Nanobody substitutions against an archaeal thioredoxin-like fold protein

The target is a thioredoxin-like fold domain-containing protein from Archaea, possibly a single domain of it: MKIQLFTQRECAKCPPAKEIVNQLNTEHGIDMVEFDVETVDGMAEAAYYGILSTPSVVLVDGVGDEIISWRGVSPDKAKIVSLLRENQ

The starting binder is this nanobody, numbered sequentially along the chain: QVQLQESGGGLVQPGGSLRLSCAASGSISSFHRMGWYRQPPGKQREWVATIYSSGTTIYADSVKGRFAISRDNAKNTVYLQMNDLKPEDTAVYYCNARWIGGNSWGQGTQVTVSS

Backbone model:
């Protein structure tokens, strides 16, 4: 599993989402990637997962298919931890 | 339609190196990204590294500083240089390509790290 965090510059709601994703990475060892949607690469990933607002988080499986997402809001940390334990 | 073929797997001692290749049947410049994944024995497939059409690369935490993804557009080939190999790197390694509306997988190449 991997966390995909979508942000942009000047995003007032992004800092709380970044904090939650960083905690998940450091506390549970889940890989994470942050995409700036204002870049070409970040916009391409956002388009692939249908991201229309920031912050957004997509939890993907080992082949990059969406398991669950939070769009325009911070992710639910407890739900992600639960899914990590179920997929072990 | 798009076919990917991995090569370069094998048996190597801990601390050794291997270079994997992924040859595509079409122009790799038409893909948004290409990447490497691996499936360790008895585990689910996991992401290893991605290279974007821009040339930007990203890596899983477990391989940062040891693995390097690169590409040669003229040869339609993506590479994975694997250095300082460890027993936990033992897996079948798969190449993936992604474009608008789809993706394709290679058949995999076995990498075994054992003393």
């Amino acid at each position: 599993m991997k966390i995909q965090l979508f942000t942009q510059r000047e995003c007032a709601k992004c800092p709380p989402a970044k904090e939650i994703v960083n905690q998940l990475n450091t506390e549970h060892g889940i890989d994470m990637v942050e995409f700036d949607v204002e870049t070409v690469d970040g916009m391409a990933e956002a388009a692939y997962y249908g991201i229309l607002s920031t912050p957004s988080v997509v939890l993907v499986d080992g082949v990059g298919d969406e398991i669950i997402s939070w769009r325009g809001v911070s992710p639910d940390k407890a739900k992600i931890v639960s899914l990590l334990r179920e997929n072990q | 339609q798009v076919q990917l073929q991995e090569s370069g797997g094998g048996l190597v001692q801990p601390g050794g190196s291997l270079r994997l290749s992924c040859a595509a049947s079409g122009s790799i410049s038409s893909f948004h990204r290409m990447g490497w994944y691996r499936q360790p024995p008895g585990k689910q497939r996991e992401w290893v590294a991605t290279i974007y059409s821009s040339g930007t690369t990203i890596y899983a935490d477990s391989v940062k500083g040891r693995f390097a993804i690169s590409r040669d557009n003229a040869k339609n080939t993506v590479y994975l240089q694997m250095n300082d190999l460890k027993p936990e790197d033992t897996a079948v390694y798969y190449c993936n390509a992604r474009w608008i509306g789809g993706n394709s997988w290679g058949q995999g190449t076995q990498v075994t790290v054992s003393s």

All structures and binding outcomes here are computational predictions, not measurements.

The first mutant combines R98F and W99V in the binder's CDR3, and it underperforms the starting design in silico. Arg98 forms a salt bridge with the target's Glu45, lies against Tyr48 and hydrogen bonds to Tyr49, whereas phenylalanine keeps only the Tyr48 contact. Trp99 grazes Tyr48, and valine has no steady partner. Elsewhere, binder His32 gains a hydrogen bond to Glu45 and binder Arg45 leaves target Val63. Neither substitution can be blamed alone, and neither is kept.

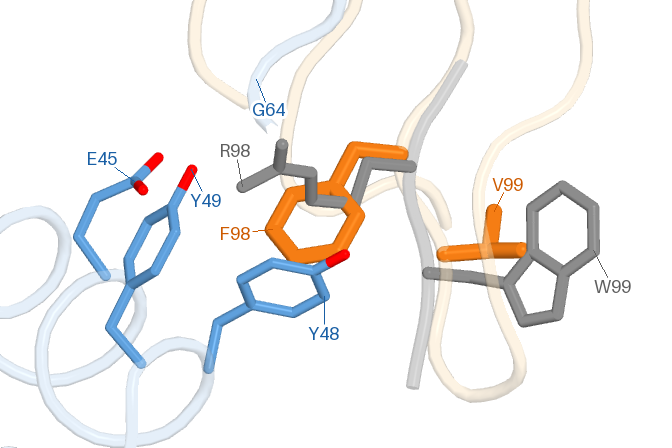
R98F and W99V near target Glu45, Tyr48 and Tyr49, with old side chains in gray, new ones in orange and target residues in blue. The close-ups each come from a single predicted structure, whose polar contacts are dashed; the text follows the consensus of the predictions, so the two can differ.

Y52S with T56P, both in CDR2, gives a large predicted loss. Binder Tyr52 rests on Asp41 and Glu45 of a target helix and hydrogen bonds to Glu45, while Thr56 hydrogen bonds to Asp41. The mutant cannot be placed reliably on the target, so its contacts are unknown. Removing the ring or constraining the loop with proline could each contribute.

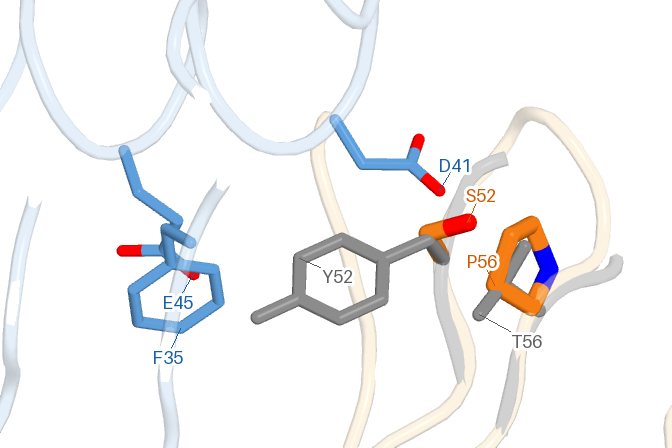
Y52S and T56P laid onto the earlier design's pose, beside target Phe35, Asp41 and Glu45.

Pairing T56Y with R98L makes a far poorer predicted binder. Tyr56 only brushes target Asp41, where threonine makes a hydrogen bond, and Leu98 touches target Tyr48 without arginine's polar links to Glu45 and Tyr49. Binder Tyr52 also loses hold of Glu45, and binder Arg33 moves away from target Lys2, which suggests a disturbance beyond the substituted positions.

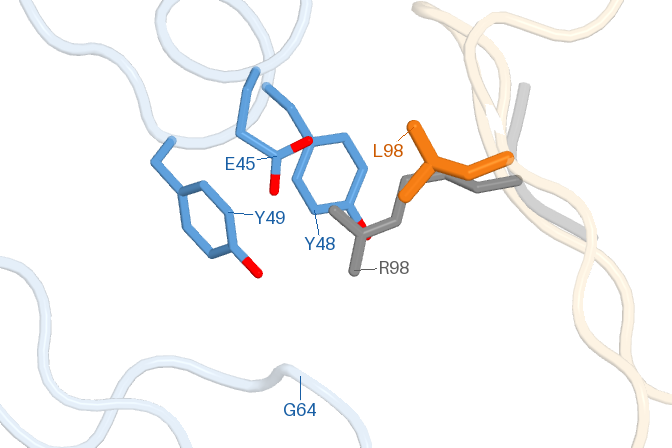
R98L with target Glu45, Tyr48 and Tyr49.

The CDR2 mutant carrying S54D and I58P underperforms by a wide margin in silico. In the starting design, Ser54 hydrogen bonds to target Asp41 and Ile58 sits against Val33 on a target strand. No dependable pose emerges for the mutant. Aspartate may be repelled by Asp41, and proline may distort the binder's backbone.

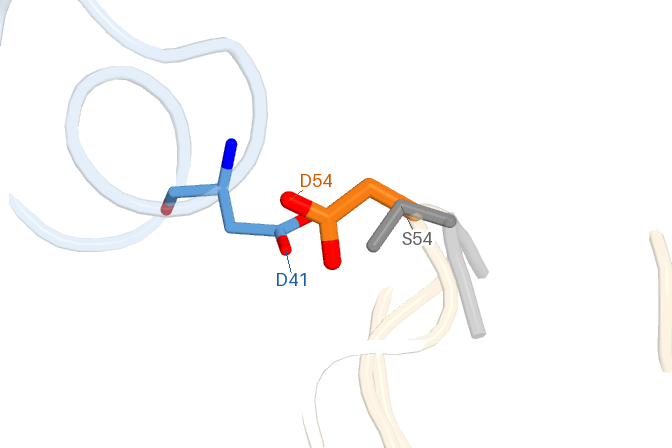
S54D superimposed on the earlier design's pose, next to target Asp41.

S54V alone is a predicted loss. The serine's hydrogen bond to target Asp41 gives way to a marginal contact. Valine has no hydroxyl to offer a carboxylate, so this position probably suits a small hydrogen bond donor.

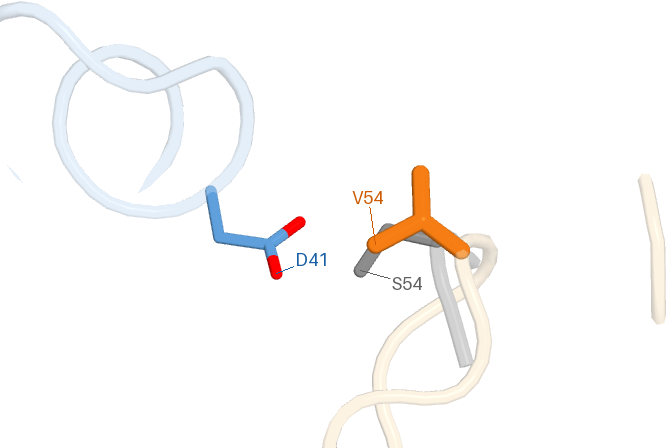
S54V beside target Asp41.

T56G leaves predicted binding about unchanged, and the starting design remains the best design so far. Glycine gives up the threonine's hydrogen bond and scarcely reaches target Asp41. Binder positions 54 and 56 thus share a partner, but the bond from 56 appears much easier to spare.

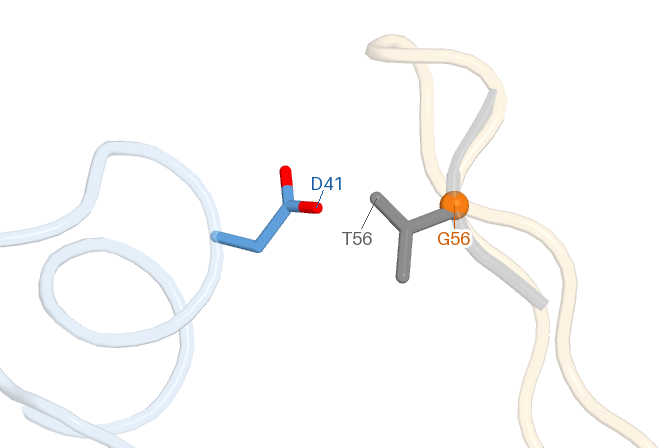
T56G beside target Asp41.

Together, Y52D and R98G produce a large predicted loss. They remove the ring lying on target Asp41 and Glu45 and the arginine reaching Glu45, Tyr48 and Tyr49, and the mutant's placement is uncertain. A new carboxylate facing two acidic residues is a plausible cause, although this pair does not isolate it.

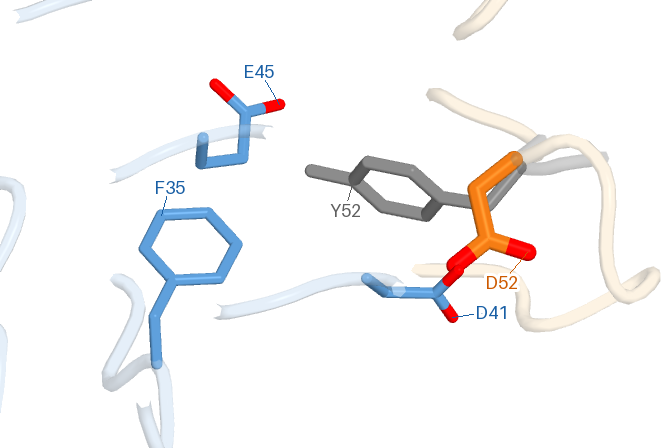
Y52D laid onto the earlier design's pose, with target Phe35, Asp41 and Glu45.

I58N in CDR2 with N103R in CDR3 outperforms the starting design in silico. Asn58 lies against target Val33, as isoleucine does. Asn103 hardly meets target Tyr48, but the longer, positive Arg103 reaches a target loop, hydrogen bonding to the Val63 backbone and forming a salt bridge with Asp65. Meanwhile, target Glu45 gains a hydrogen bond from binder His32 and loses its contacts with Tyr52. The new loop contacts are a likely explanation, though Asn58 may contribute. Both substitutions are carried forward into the best design so far.

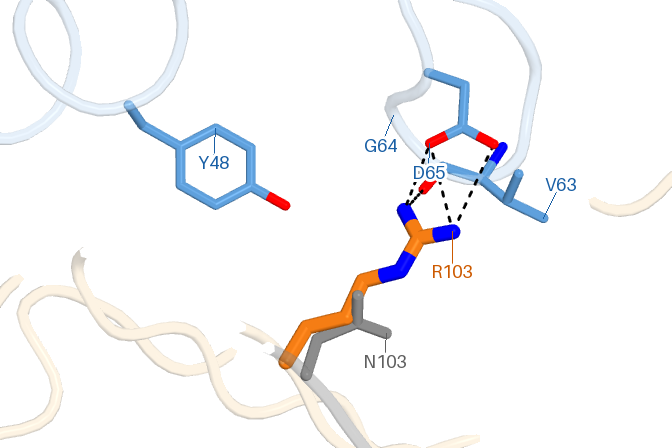
N103R with target Tyr48, Val63, Gly64 and Asp65.

On this new background, Y52N plus T56N is a far poorer predicted binder. Tyr52 now lies against target Phe35 and Asp41. Asparagine stays on Asp41 and even hydrogen bonds to it, but loses Phe35. Position 56 goes from a faint contact with Asp41 to nothing steady. The added hydrogen bond apparently cannot make up for what the pair removes.

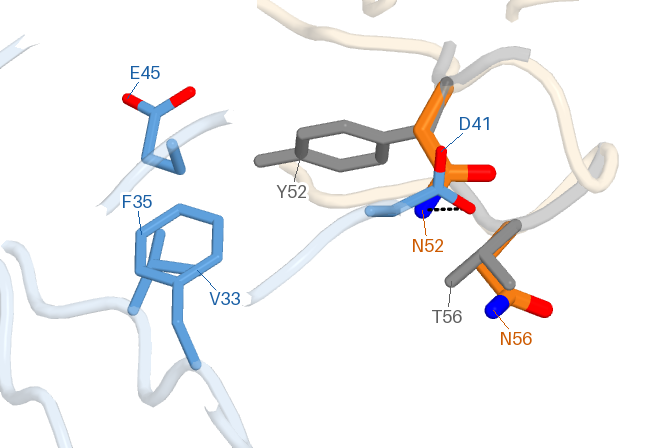
Y52N and T56N among target Val33, Phe35, Asp41 and Glu45.

A large predicted loss follows from Y52V with I100M. Tyr52 covers target Phe35 and Asp41 beforehand, while Ile100 in CDR3 only skims target Ala44, Ala47 and Tyr48. The mutant has no trustworthy pose from which to read contacts. Valine may be too short to replace the ring, but an effect of methionine cannot be excluded.

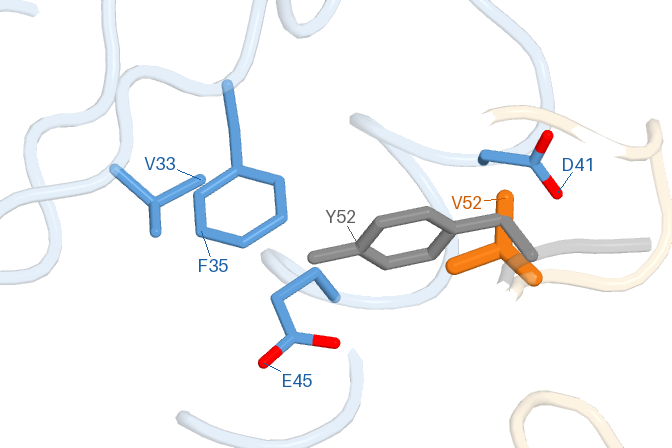
Y52V with target Val33, Phe35, Asp41 and Glu45.

S54V combined with I100V underperforms the best design so far heavily in silico. Val54 nestles against target Val40 and Asp41, with a backbone hydrogen bond to Asp41 replacing the serine's bond, and Val100 loses the isoleucine's light touch on the helix. Binder His32 gains packing against target Glu45, and binder Ser53 bonds to Asp41. These contacts do not explain so large a loss, though its direction agrees with S54V alone.

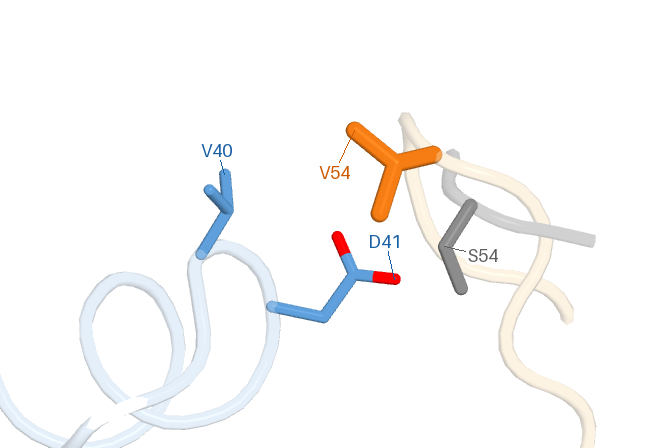
S54V beside target Val40 and Asp41.

Y52N by itself is a large predicted loss. Asparagine keeps contact with target Asp41 but not Phe35, and a new hydrogen bond from binder Ser53 to Asp41 does not rescue it. Replacing Tyr52 is therefore costly even without T56N, probably because its broad ring fills space that a short amide cannot.

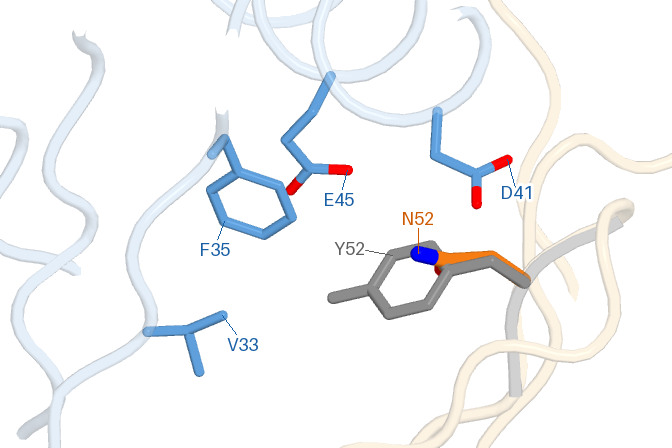
Y52N among target Val33, Phe35, Asp41 and Glu45.

With N58T and G102S, the nanobody is a poorer predicted binder. Position 58 still rests on target Val33, and position 102 in CDR3 still only grazes target Tyr48. The unchanged contacts offer no explanation.

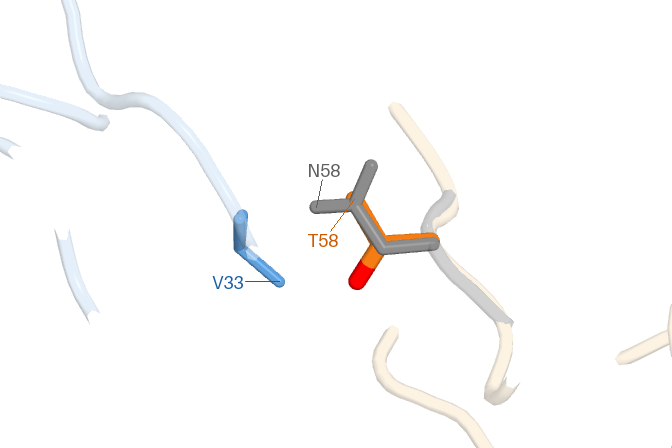
N58T beside target Val33.

N58R brings a large predicted loss. Arginine trades the contact with target Val33 for a hydrogen bond to the Glu34 backbone. In the binder's framework, Trp47 comes off target Asp31 and Asp61 loses its hydrogen bond to target Asn25. The long side chain may fit poorly here and unsettle its neighbors.

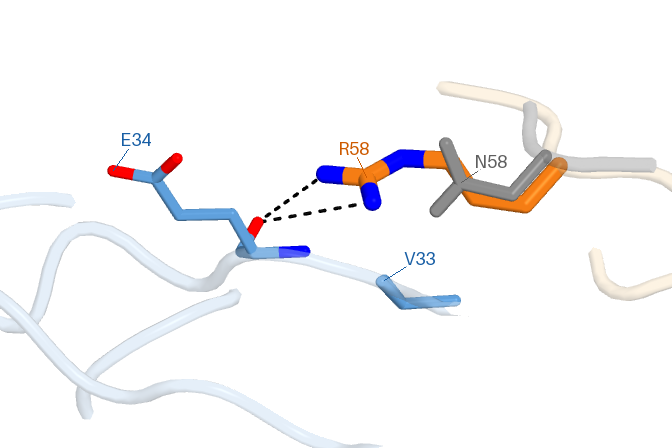
N58R with target Val33 and Glu34.

The Y52A mutant underperforms severely in silico. Alanine, like asparagine, remains against target Asp41 and loses Phe35. Since polar and nonpolar replacements fare alike, the size and aromatic face of Tyr52 seem to be what matters.

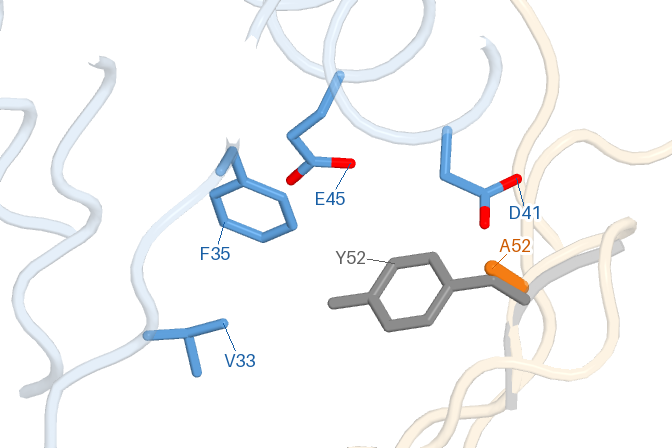
Y52A among target Val33, Phe35, Asp41 and Glu45.

R33Y in CDR1, together with the reversion R103N, yields a far poorer predicted binder. Tyr33 removes a positive charge from beside target Lys2, but also reduces the salt bridge with Glu45 to a glancing contact. Asn103 hydrogen bonds to target Tyr48 instead of holding Val63 and Asp65. Losing charge pairing with this acidic surface is a likely cause, though the share of each arginine is unknown.

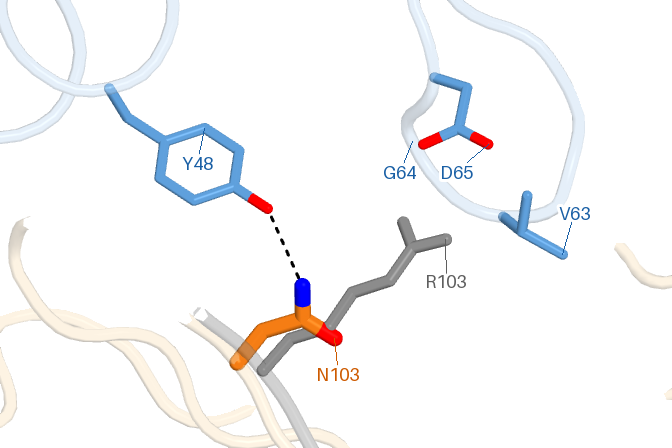
R103N with target Tyr48, Val63, Gly64 and Asp65.

H32Y in CDR1 is a predicted gain. Histidine lies against target Ala44 and Tyr48 and hydrogen bonds to Glu45. Tyrosine preserves all of this and also presses against Glu45, while binder Tyr52 recovers its own packing and hydrogen bond there. The larger ring seems to fit the helix more fully while still supplying a donor for the carboxylate. Tyr32 joins Asn58 and Arg103 in the best design so far.

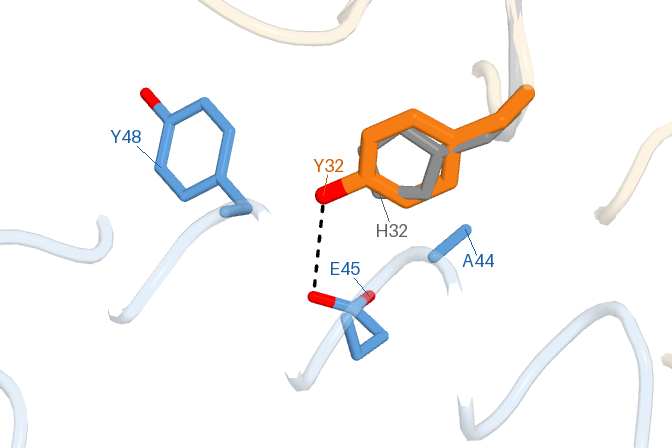
H32Y beside target Ala44, Glu45 and Tyr48.

Adding F31L and T56R makes a better predicted binder, and both are kept. Position 31 in CDR1 has no stable target contact with either side chain. Thr56, which hydrogen bonds to target Asp41 in this background, becomes an arginine that bonds to the Glu34 backbone and lies along Phe35. Reaching the target strand plausibly explains the gain, but an indirect effect of Leu31 remains possible.

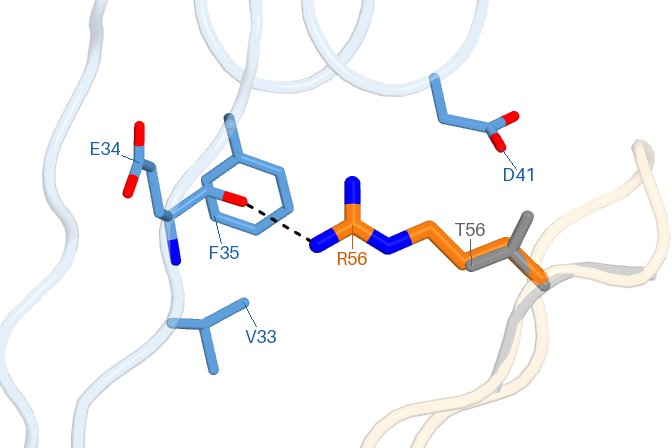
T56R with target Val33, Glu34, Phe35 and Asp41.

R98G on its own performs about level with the best design so far in silico, and is not adopted. Glycine gives up the arginine's contacts with target Glu45, Tyr48 and Tyr49. Binder Arg33 leaves target Lys2 and Glu45 to settle against Tyr48, and binder Tyr52 loses its hydrogen bond to Glu45. The shift of Arg33 may compensate in part. Arg98 is dispensable in this background despite its contacts, which cautions against blaming it for the earlier paired losses.

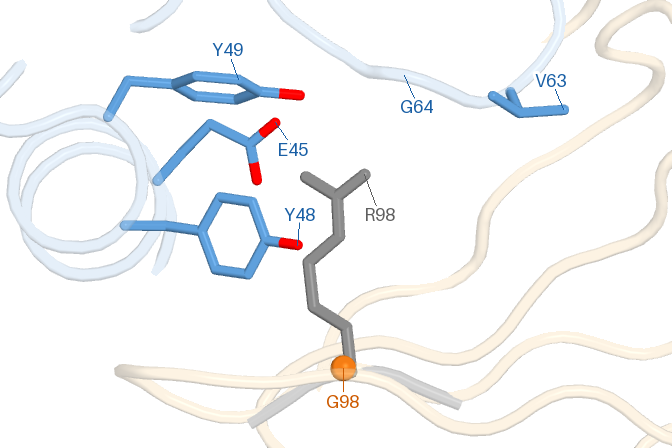
R98G with target Glu45, Tyr48, Tyr49 and Val63.

The best design overall carries F31L, H32Y, T56R, I58N and N103R. It is a far better predicted binder than the start, with a confidently modelled interface, and has this sequence: QVQLQESGGGLVQPGGSLRLSCAASGSISSLYRMGWYRQPPGKQREWVATIYSSGRTNYADSVKGRFAISRDNAKNTVYLQMNDLKPEDTAVYYCNARWIGGRSWGQGTQVTVSS

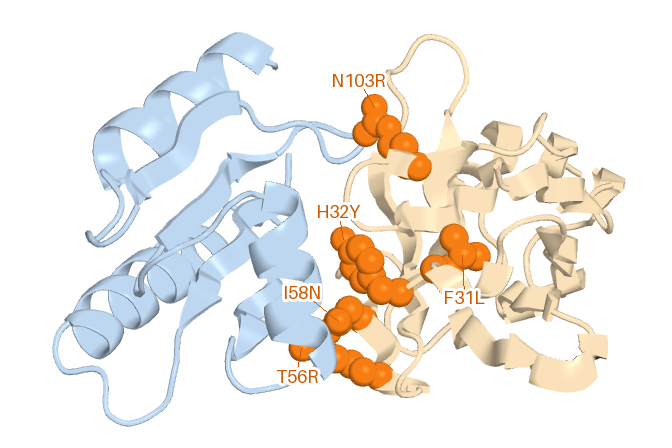
The whole final complex, with the target in pale blue, the binder in pale orange and side chains that differ from the start as orange spheres.

The predictions favor a binder that meets the target's acidic helix with aromatic rings and hydrogen bond donors. The clearest preference is for Tyr52, which spans target Phe35, Asp41 and Glu45. Single substitutions also support Tyr32 against target Ala44, Glu45 and Tyr48, and the small hydroxyl side chain of Ser54 at Asp41.

Around that center, the favored designs have Arg103 reaching target Val63 and Asp65, Arg56 along target Glu34 and Phe35, Arg33 near target Glu45, and the compact Asn58 on target Val33, although most of this evidence comes from paired substitutions. Position 98 can do without its side chain in the final background. The framework contributes too, with Tyr37, Arg45 and Trp105 around target Val63, Trp47 on target Lys2 and Val33, and Asp61 at target Asn25 and Asp31, but these positions are untested.

The predictions argue against a smaller side chain at binder position 52, valine at 54 and arginine at 58. Less directly, they disfavor acidic residues facing target Asp41 and Glu45, and prolines in CDR2. They also favor preserving the packing against target Phe35 and Val33 over exchanging it for a new hydrogen bond.